The surface this binder covers on an archaeal fumarate hydratase combines several kinds of chemistry. Strands present a leucine and an isoleucine, nearby loops expose backbone around glycines and alanines, and lysines and arginines add positive charge.

The target sequence: MKMEINSPLSEKKVKDLSLGQKVEVSGDILTARDKAHQRILNQFDLPFELDNQIIYHCGPLVSEEKENYKIISAGPTTSTRLSEFIPQILEKHEIRAFIGKGGLKKEAIESLKNNNCLYLSYTGGAGALAAKSIKRVKDVFWLDLGIPEAVWKLEIERLPCIVSIDTDGQTLYHV

The starting design, a 65-residue minibinder: MSQLKQIYLKYKALGQKEAANLVYEIEYDYDDQEDKADAAEALRIKAKEQGNEELADDLYEYLYG

Predicted starting complex, target first:
């Protein structure tokens, strides 16, 4: 049974989701890869809001023509190597979920638990399929980092995911 | 010279700026081979949808040849 969840995402909503539950994610999300995570940690003020938001571990392939952006591929990058950033980010920002693949290391899992945050695994497989869930590119931040490393604000519809780490710190991954 | 760099140079020489730029991004902005292949497959599908059969074939050969 699939449940649709919408960003922005409340603490109450995430606590009601169970490990292994299939969900379809809609609403606004922000992409972030390695350099974006580093900059979030190091900047006092951010040009975007993170509270109640969803971070998608994704470096998208983007076509730019005449100031228009089209997302060609939006598959996740491996979340595991980003684990080292997550505890410090969650100390400052009330992010409600991360979407990615491959799971997280133990310290990040504890941080998700302590901060009422989910980890969702994308289940669609191909990056081309993920791109079909994107309805609109609403904004981009930090293009100086390069296109895959920039923070893309995307309006998505029904991105297929599974709750692979719940707010109790239970995980579908071996750790 | 990598196969993706050869493709980039081909489409740059043909004046297909968008195609060349996308291939360049795939080659130089992705370090993980799985991610690189996933992006190349997405571009191949897009190229085929747009009727750019030559680009689609070049990417097919990169991915599966």
């Amino acid at each position: 049974m699939k449940m649709e969840i919408n960003s922005p995402l409340s603490e109450k909503k995430v606590k009601d989701l169970s490990l292994g539950q299939k969900v379809e994610v809609s609403g606004d999300i922000l992409t972030a890869r390695d350099k974006a995570h580093q900059r979030i940690l190091n900047q006092f003020d951010l040009p975007f809001e993170l509270d109640n938001q969803i971070i998608y571990h994704c470096g998208p392939l983007v076509s730019e023509e005449k100031e228009n952006y089209k997302i060609i591929s939006a598959g996740p990058t491996t979340s595991t190597r980003l684990s080292e950033f997550i505890p410090q980010i969650l100390e400052k920002h009330e992010i409600r979920a991360f979407i990615g693949k491959g799971g997280l290391k133990k310290e990040a899992i504890e941080s998700l638990k302590n901060n009422n945050c989910l980890y969702l695994s994308y289940t669609g497989g191909a990056g081309a399929l993920a791109a079909k869930s994107i309805k609109r590119v609403k904004d981009v931040f930090w293009l100086d980092l390069g296109i895959p490393e920039a923070v893309w604000k995307l309006e998505i519809e029904r991105l297929p995911c599974i709750v692979s780490i719940d707010t109790d710190g239970q995980t579908l991954y071996h750790v | 010279m990598s196969q993706l760099k050869q493709i980039y140079l081909k489409y740059k020489a043909l004046g297909q700026k968008e195609a060349a730029n996308l291939v360049y991004e795939i080659e130089y902005d992705y370090d993980d081979q799985e991610d690189k292949a996933d992006a190349a497959e997405a571009l191949r599908i897009k190229a085929k949808e747009q009727g750019n059969e030559e680009l689609a074939d070049d990417l097919y050969e990169y991915l599966y040849g």

The binder meets this surface with its second helix, its third helix and the loop between them. Each candidate below is made from the current lead, the best design up to that point, and compared with it. All structures and outcomes here are computed rather than measured, so real binding may differ.

How would p.Lys46Glu change the binder's engagement with the target? It is predicted to strengthen engagement. On the binder's third helix, Lys46 rests against target Ile72. Glutamate keeps that contact and adds a salt bridge to target Lys70, so the gain probably comes from placing a negative charge beside a positive one. This candidate becomes the current lead.

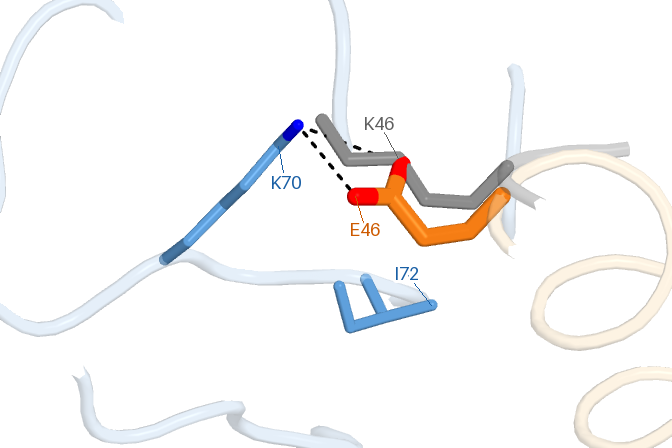
The p.Lys46Glu mutation beside target Lys70 and Ile72, with the old side chain in gray, the new one in orange and target residues in blue. Dashes in these pictures mark polar contacts in a single prediction; the text goes by what most predictions agree on, which may be fewer bonds.

Suppose p.Glu34Asn and p.Glu46Ile were present. Would this become a poorer binder? Yes, a far poorer one, by prediction. In the current lead, these third-helix glutamates form salt bridges, Glu34 with target Lys101 and Glu46 with target Lys70. Neither neutral replacement can do that, which may explain the drop, but the candidate cannot be placed reliably on the target and neither mutation can be blamed alone.

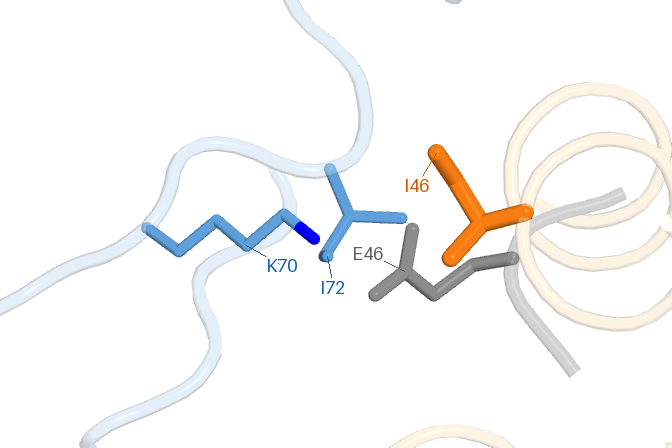
The p.Glu46Ile mutation with target Lys70 and Ile72.

Does p.Glu18Gly cost us anything in binding? No, predicted binding holds. Glu18, on the binder's second helix, hydrogen-bonds to target Ser63 and the backbone of target Glu64. Glycine has no side chain to offer and makes no lasting contact, which suggests that those bonds contribute little overall. The current lead keeps Glu18.

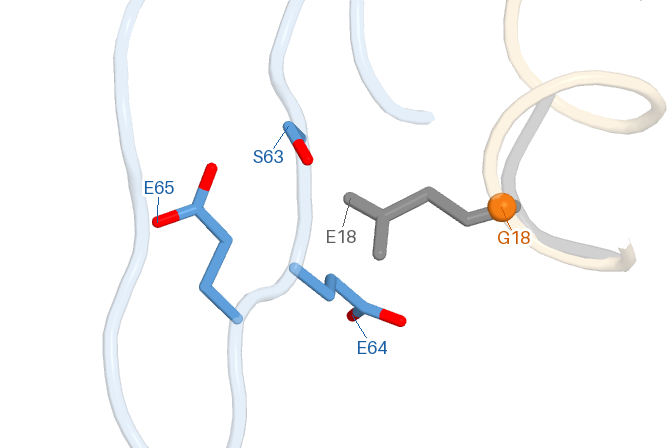
The p.Glu18Gly mutation with target Ser63, Glu64 and Glu65.

After p.Ala42Ile, how well does this binder bind? It is expected to bind far less well. Ala42, on the binder's third helix, nestles against target Ile72, Ser73 and Ala128. With isoleucine there, no trustworthy bound arrangement emerges. The likely reason is that a space suited to a methyl group cannot take a larger, branched side chain, and Ala42 stays.

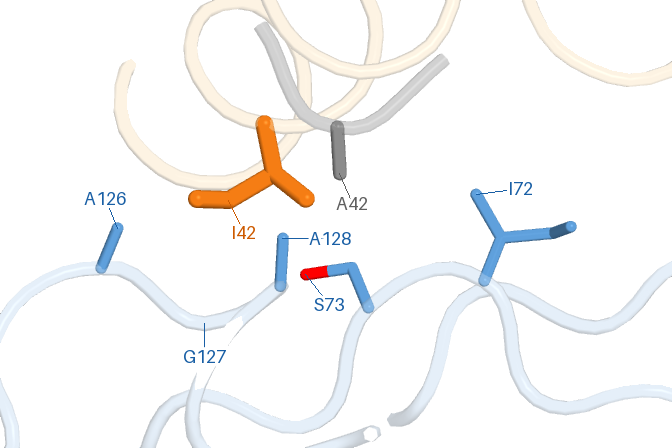
The p.Ala42Ile mutation among target Ile72, Ser73, Gly127 and Ala128.

How would p.Ile26Tyr and p.Asp29Glu change engagement? Together they weaken predicted engagement sharply. On the binder's second helix, Ile26 lies against target Leu61, while Asp29 touches target Pro148 and hydrogen-bonds through its own backbone to target Arg33. Both replacements are larger, so crowding is plausible, but the new complex is too uncertain to show it. Neither is kept.

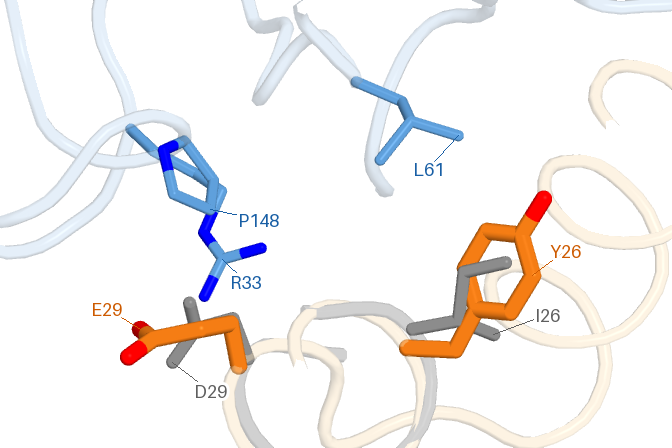
The p.Ile26Tyr and p.Asp29Glu mutations with target Arg33, Leu61 and Pro148.

Suppose p.Glu25Gln were present. Would the binder be a poorer one? No, it is predicted to be much better. Glu25, on the binder's second helix, sits against target Leu61 and Ile147, greasy company for a charge. Glutamine still contacts Leu61 and adds a hydrogen bond to the backbone of target Val62. Its amide is neutral and, unlike a carboxylate, can donate a hydrogen bond, and both features probably help. Gln25 joins Glu46 in the current lead.

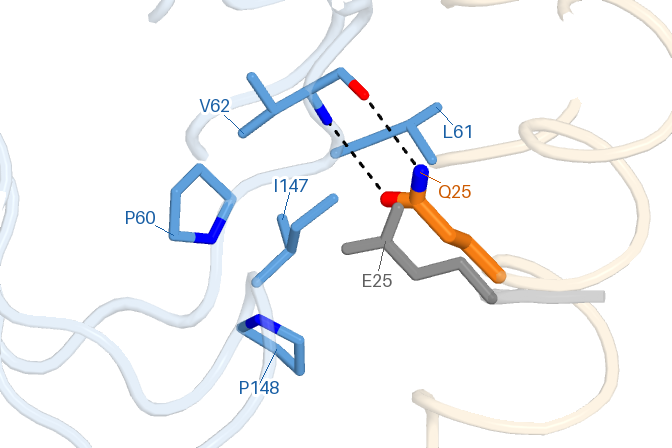
The p.Glu25Gln mutation with target Leu61, Val62 and Ile147.

Do p.Gln25Ala and p.Ala42Leu cost us anything? Yes, a great deal of predicted binding is lost. Alanine removes the binder's amide that bonds to the backbone of target Val62, and leucine adds bulk where the binder's Ala42 meets target Ile72, Ser73 and Ala128. No dependable complex is available to inspect. Crowding would fit the earlier isoleucine result, though either mutation could contribute.

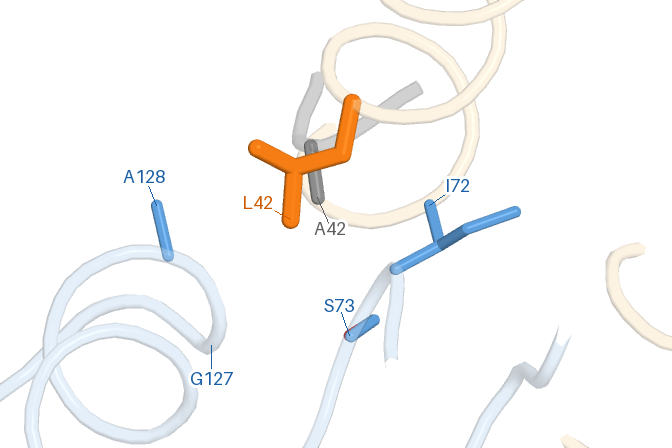
The p.Ala42Leu mutation among target Ile72, Ser73, Gly127 and Ala128.

After p.Ala39Val and p.Gln50Ala, how well does the binder bind? About as well as before, the prediction says. On the binder's third helix, Ala39 only grazes target Leu61 and Ser73, and Gln50 just brushes target Lys70. Val39 reaches Leu61 properly, Ala50 makes no steady contact, and the binder's loop residue Tyr30 gains contacts with target Gly59 and Pro60. These changes bring no net benefit, so the current lead stands.

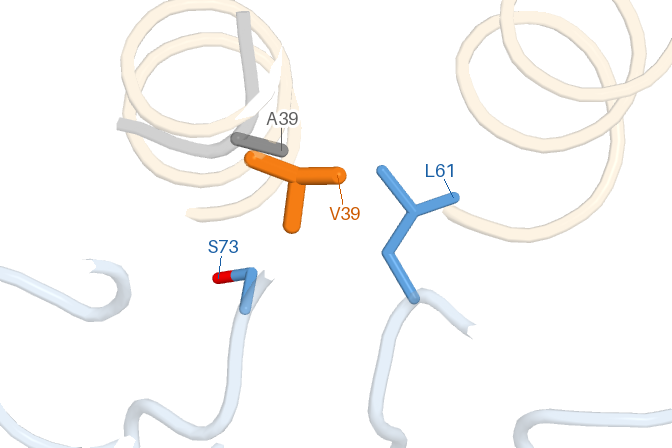
The p.Ala39Val mutation with target Leu61 and Ser73.

How would p.Glu18Gln and p.Ala39Leu change engagement? They leave modelled engagement essentially unchanged. The binder's Gln18 keeps the hydrogen bond to the backbone of target Glu64 but lets go of target Ser63. Its Leu39 leans on target Leu61, while its Tyr30 trades a backbone partner, target Leu61 for Pro60, and picks up target Gly59 and Pro148. Position 39 seems to have room for a larger hydrophobic group without needing one. Neither mutation is carried forward.

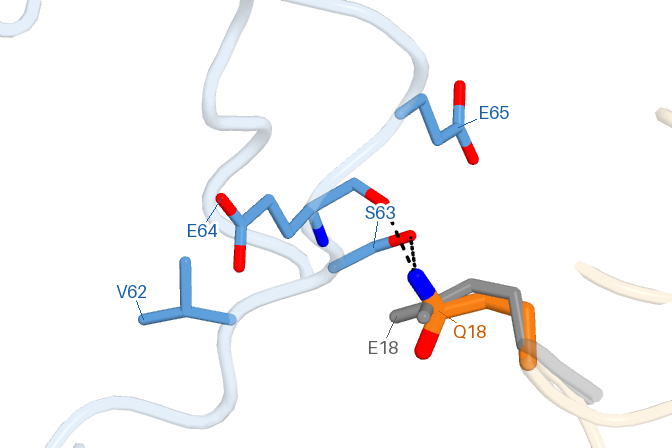
The p.Glu18Gln mutation with target Ser63, Glu64 and Glu65.

Suppose p.Glu18Asn and p.Glu46Tyr were present. Would binding suffer? No, it is expected to be about as good. The binder's Asn18 retains only the hydrogen bond to target Ser63. Its Tyr46 gives up the salt bridge but lies against target Lys70 and Ile72 and hydrogen-bonds to target Glu65, which may compensate. The current lead is unchanged.

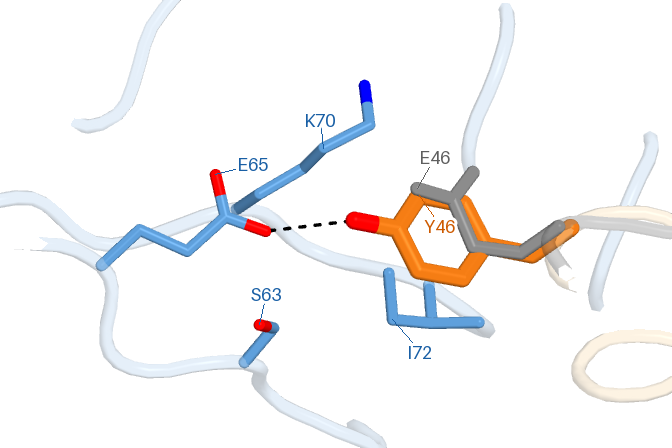
The p.Glu46Tyr mutation with target Glu65, Lys70 and Ile72.

Does pairing p.Asp38Glu with p.Glu46Tyr cost us anything? Yes, predicted binding falls. Asp38, on the binder's third helix, hydrogen-bonds to the backbone of target Gly127. Glu38 keeps that bond and adds a salt bridge to target Lys101, while the binder's Tyr46 touches target Lys70 and Ile72 without the charge pairing. Polar contacts appear elsewhere too, but the binder's Ala42 loses touch with Ile72. Since Tyr46 is tolerated in the previous candidate, the longer side chain at 38 may be unsettling the helix, though it is not tested alone.

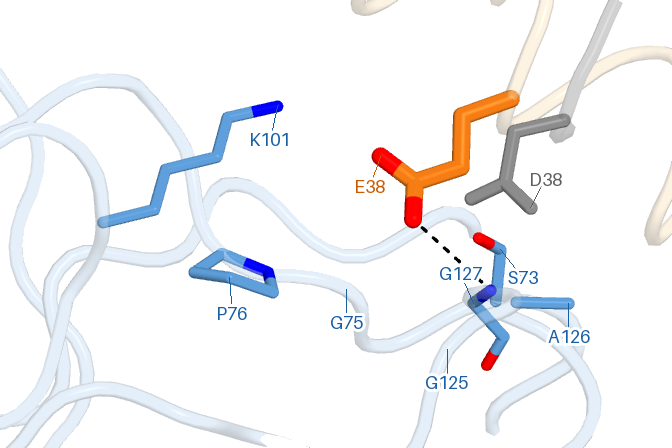
The p.Asp38Glu mutation with target Gly75, Lys101 and Gly127.

After p.Asp38Met and p.Glu46Phe, how well does the binder bind? Much less well, by prediction. The binder's Met38 settles against target Gly75, Ala126 and Gly127 but loses the backbone hydrogen bond. Its Phe46 contacts target Lys70 and Ile72 with no salt bridge. Nonpolar contact appears to be a poor substitute for these two polar interactions together, and both mutations are left behind.

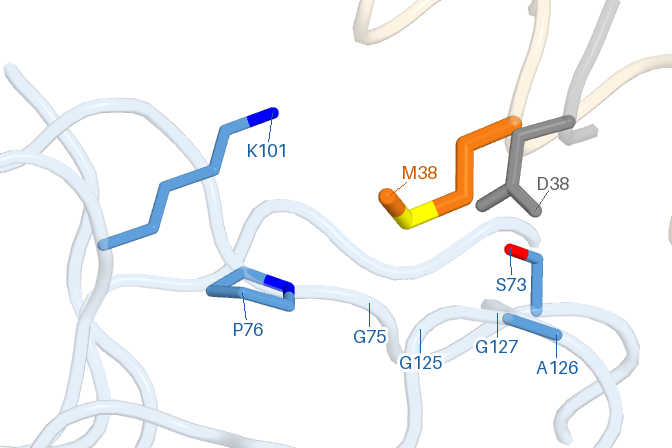
The p.Asp38Met mutation with target Gly75, Ala126 and Gly127.

How would p.Asp29Gly and p.Asp35Glu change engagement? They are predicted to strengthen it. The binder's Gly29 loses contact with target Pro148 but keeps the bond to target Arg33, which needs only backbone. On the third helix, the binder's Asp35 pairs with target Lys101, whereas the longer Glu35 rests against target Thr77 and hydrogen-bonds to it. The binder's Tyr30 also gains contact with target Gly59. Extra reach at 35 or backbone freedom at 29 could be responsible, and both mutations enter the current lead.

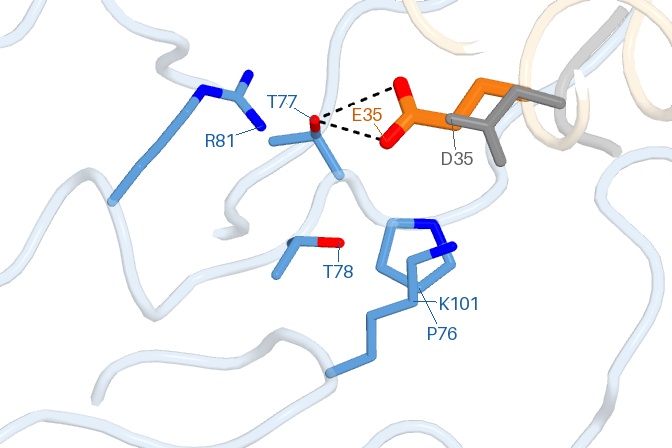
The p.Asp35Glu mutation with target Thr77, Arg81 and Lys101.

Suppose p.Leu43Trp were present. Would this be a poorer binder? No, it is computed to be about as good. Leu43, on the binder's third helix, makes only glancing contact with target Leu61 and Ile72, and tryptophan does no more despite its size. The position seems peripheral to the interface, and the current lead keeps leucine.

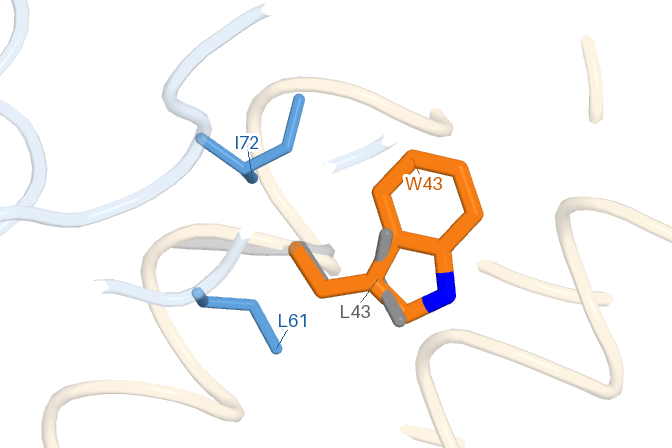
The p.Leu43Trp mutation with target Leu61 and Ile72.

Do p.Leu22Trp and p.Gln25Met cost us anything? Yes, the predicted loss is large. Leu22, on the binder's second helix, sits against target Leu61 and Ser63, while tryptophan keeps Ser63 but leaves Leu61 for target Ile72. The binder's Met25 preserves contact with target Leu61 and Ile147 but lacks the hydrogen bond to the backbone of target Val62. Either loss could matter, and the pair is not kept.

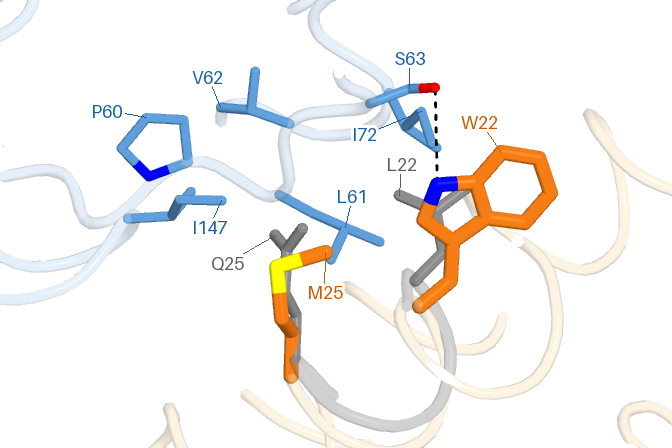
The p.Leu22Trp and p.Gln25Met mutations with target Leu61, Val62, Ser63, Ile72 and Ile147.

After p.Ala42Asp and p.Glu46Gly, how well does the binder bind? It is expected to bind far less well. The binder's Asp42 hydrogen-bonds to target Ser73 and the backbone of target Gly127 and Ala128, but leaves target Ile72, and its Asp38 loses the bond to Gly127. Gly46 gives up target Lys70 and Ile72 and may loosen the binder's helix. New salt bridges from the binder's Glu35 to target Arg33 and Arg81 apparently cannot offset these losses and the likely cost of confining a charge at 42.

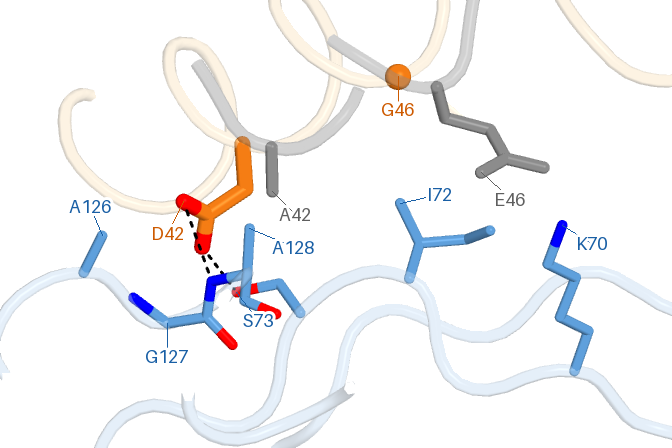
The p.Ala42Asp and p.Glu46Gly mutations with target Lys70, Ile72, Ser73, Gly127 and Ala128.

The best design overall carries p.Glu25Gln, p.Asp29Gly, p.Asp35Glu and p.Lys46Glu. It is predicted to bind far better than the start, with a confidently modelled interface.

Its sequence: MSQLKQIYLKYKALGQKEAANLVYQIEYGYDDQEEKADAAEALRIEAKEQGNEELADDLYEYLYG

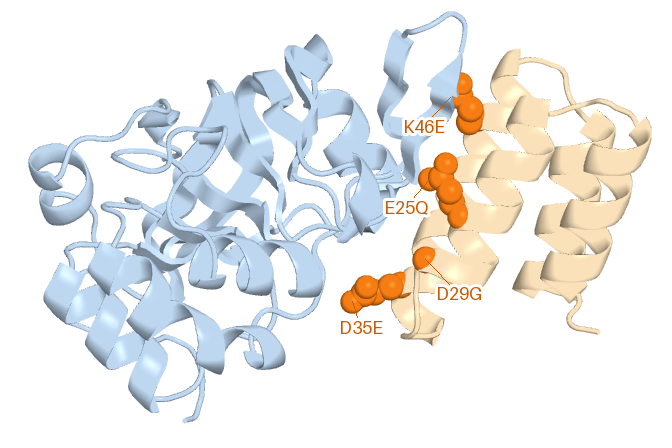
The whole final complex, with the target in pale blue, the binder in pale orange and side chains that differ from the start as orange spheres.

For this target, the predictions favor a binder that surrounds target Leu61 with Leu22, Ile26 and Gln25, the last offering a neutral amide to the backbone of target Val62. The binder's Tyr30 and Asp38 bond to other exposed target backbone, and its small Ala42 fits against target Ile72, Ser73 and Ala128. At binder position 46, glutamate suits target Lys70 better than lysine does, and tyrosine can be tolerated. The binder's Gly29 and Glu35 are favored as a pair, bonding to target Arg33 and Thr77 respectively.

Binder positions 18, 39, 43 and 50 accept the substitutions tried with little predicted effect. The clearest thing to avoid is a larger side chain at 42. Candidates with paired mutations also argue, less directly, against big aromatics at 22 and 26, removing the amide at 25, lengthening Asp38, and neutralizing 34 and 46 together. Throughout, the predictions favor a close fit and well-matched polar partners over simply adding contacts.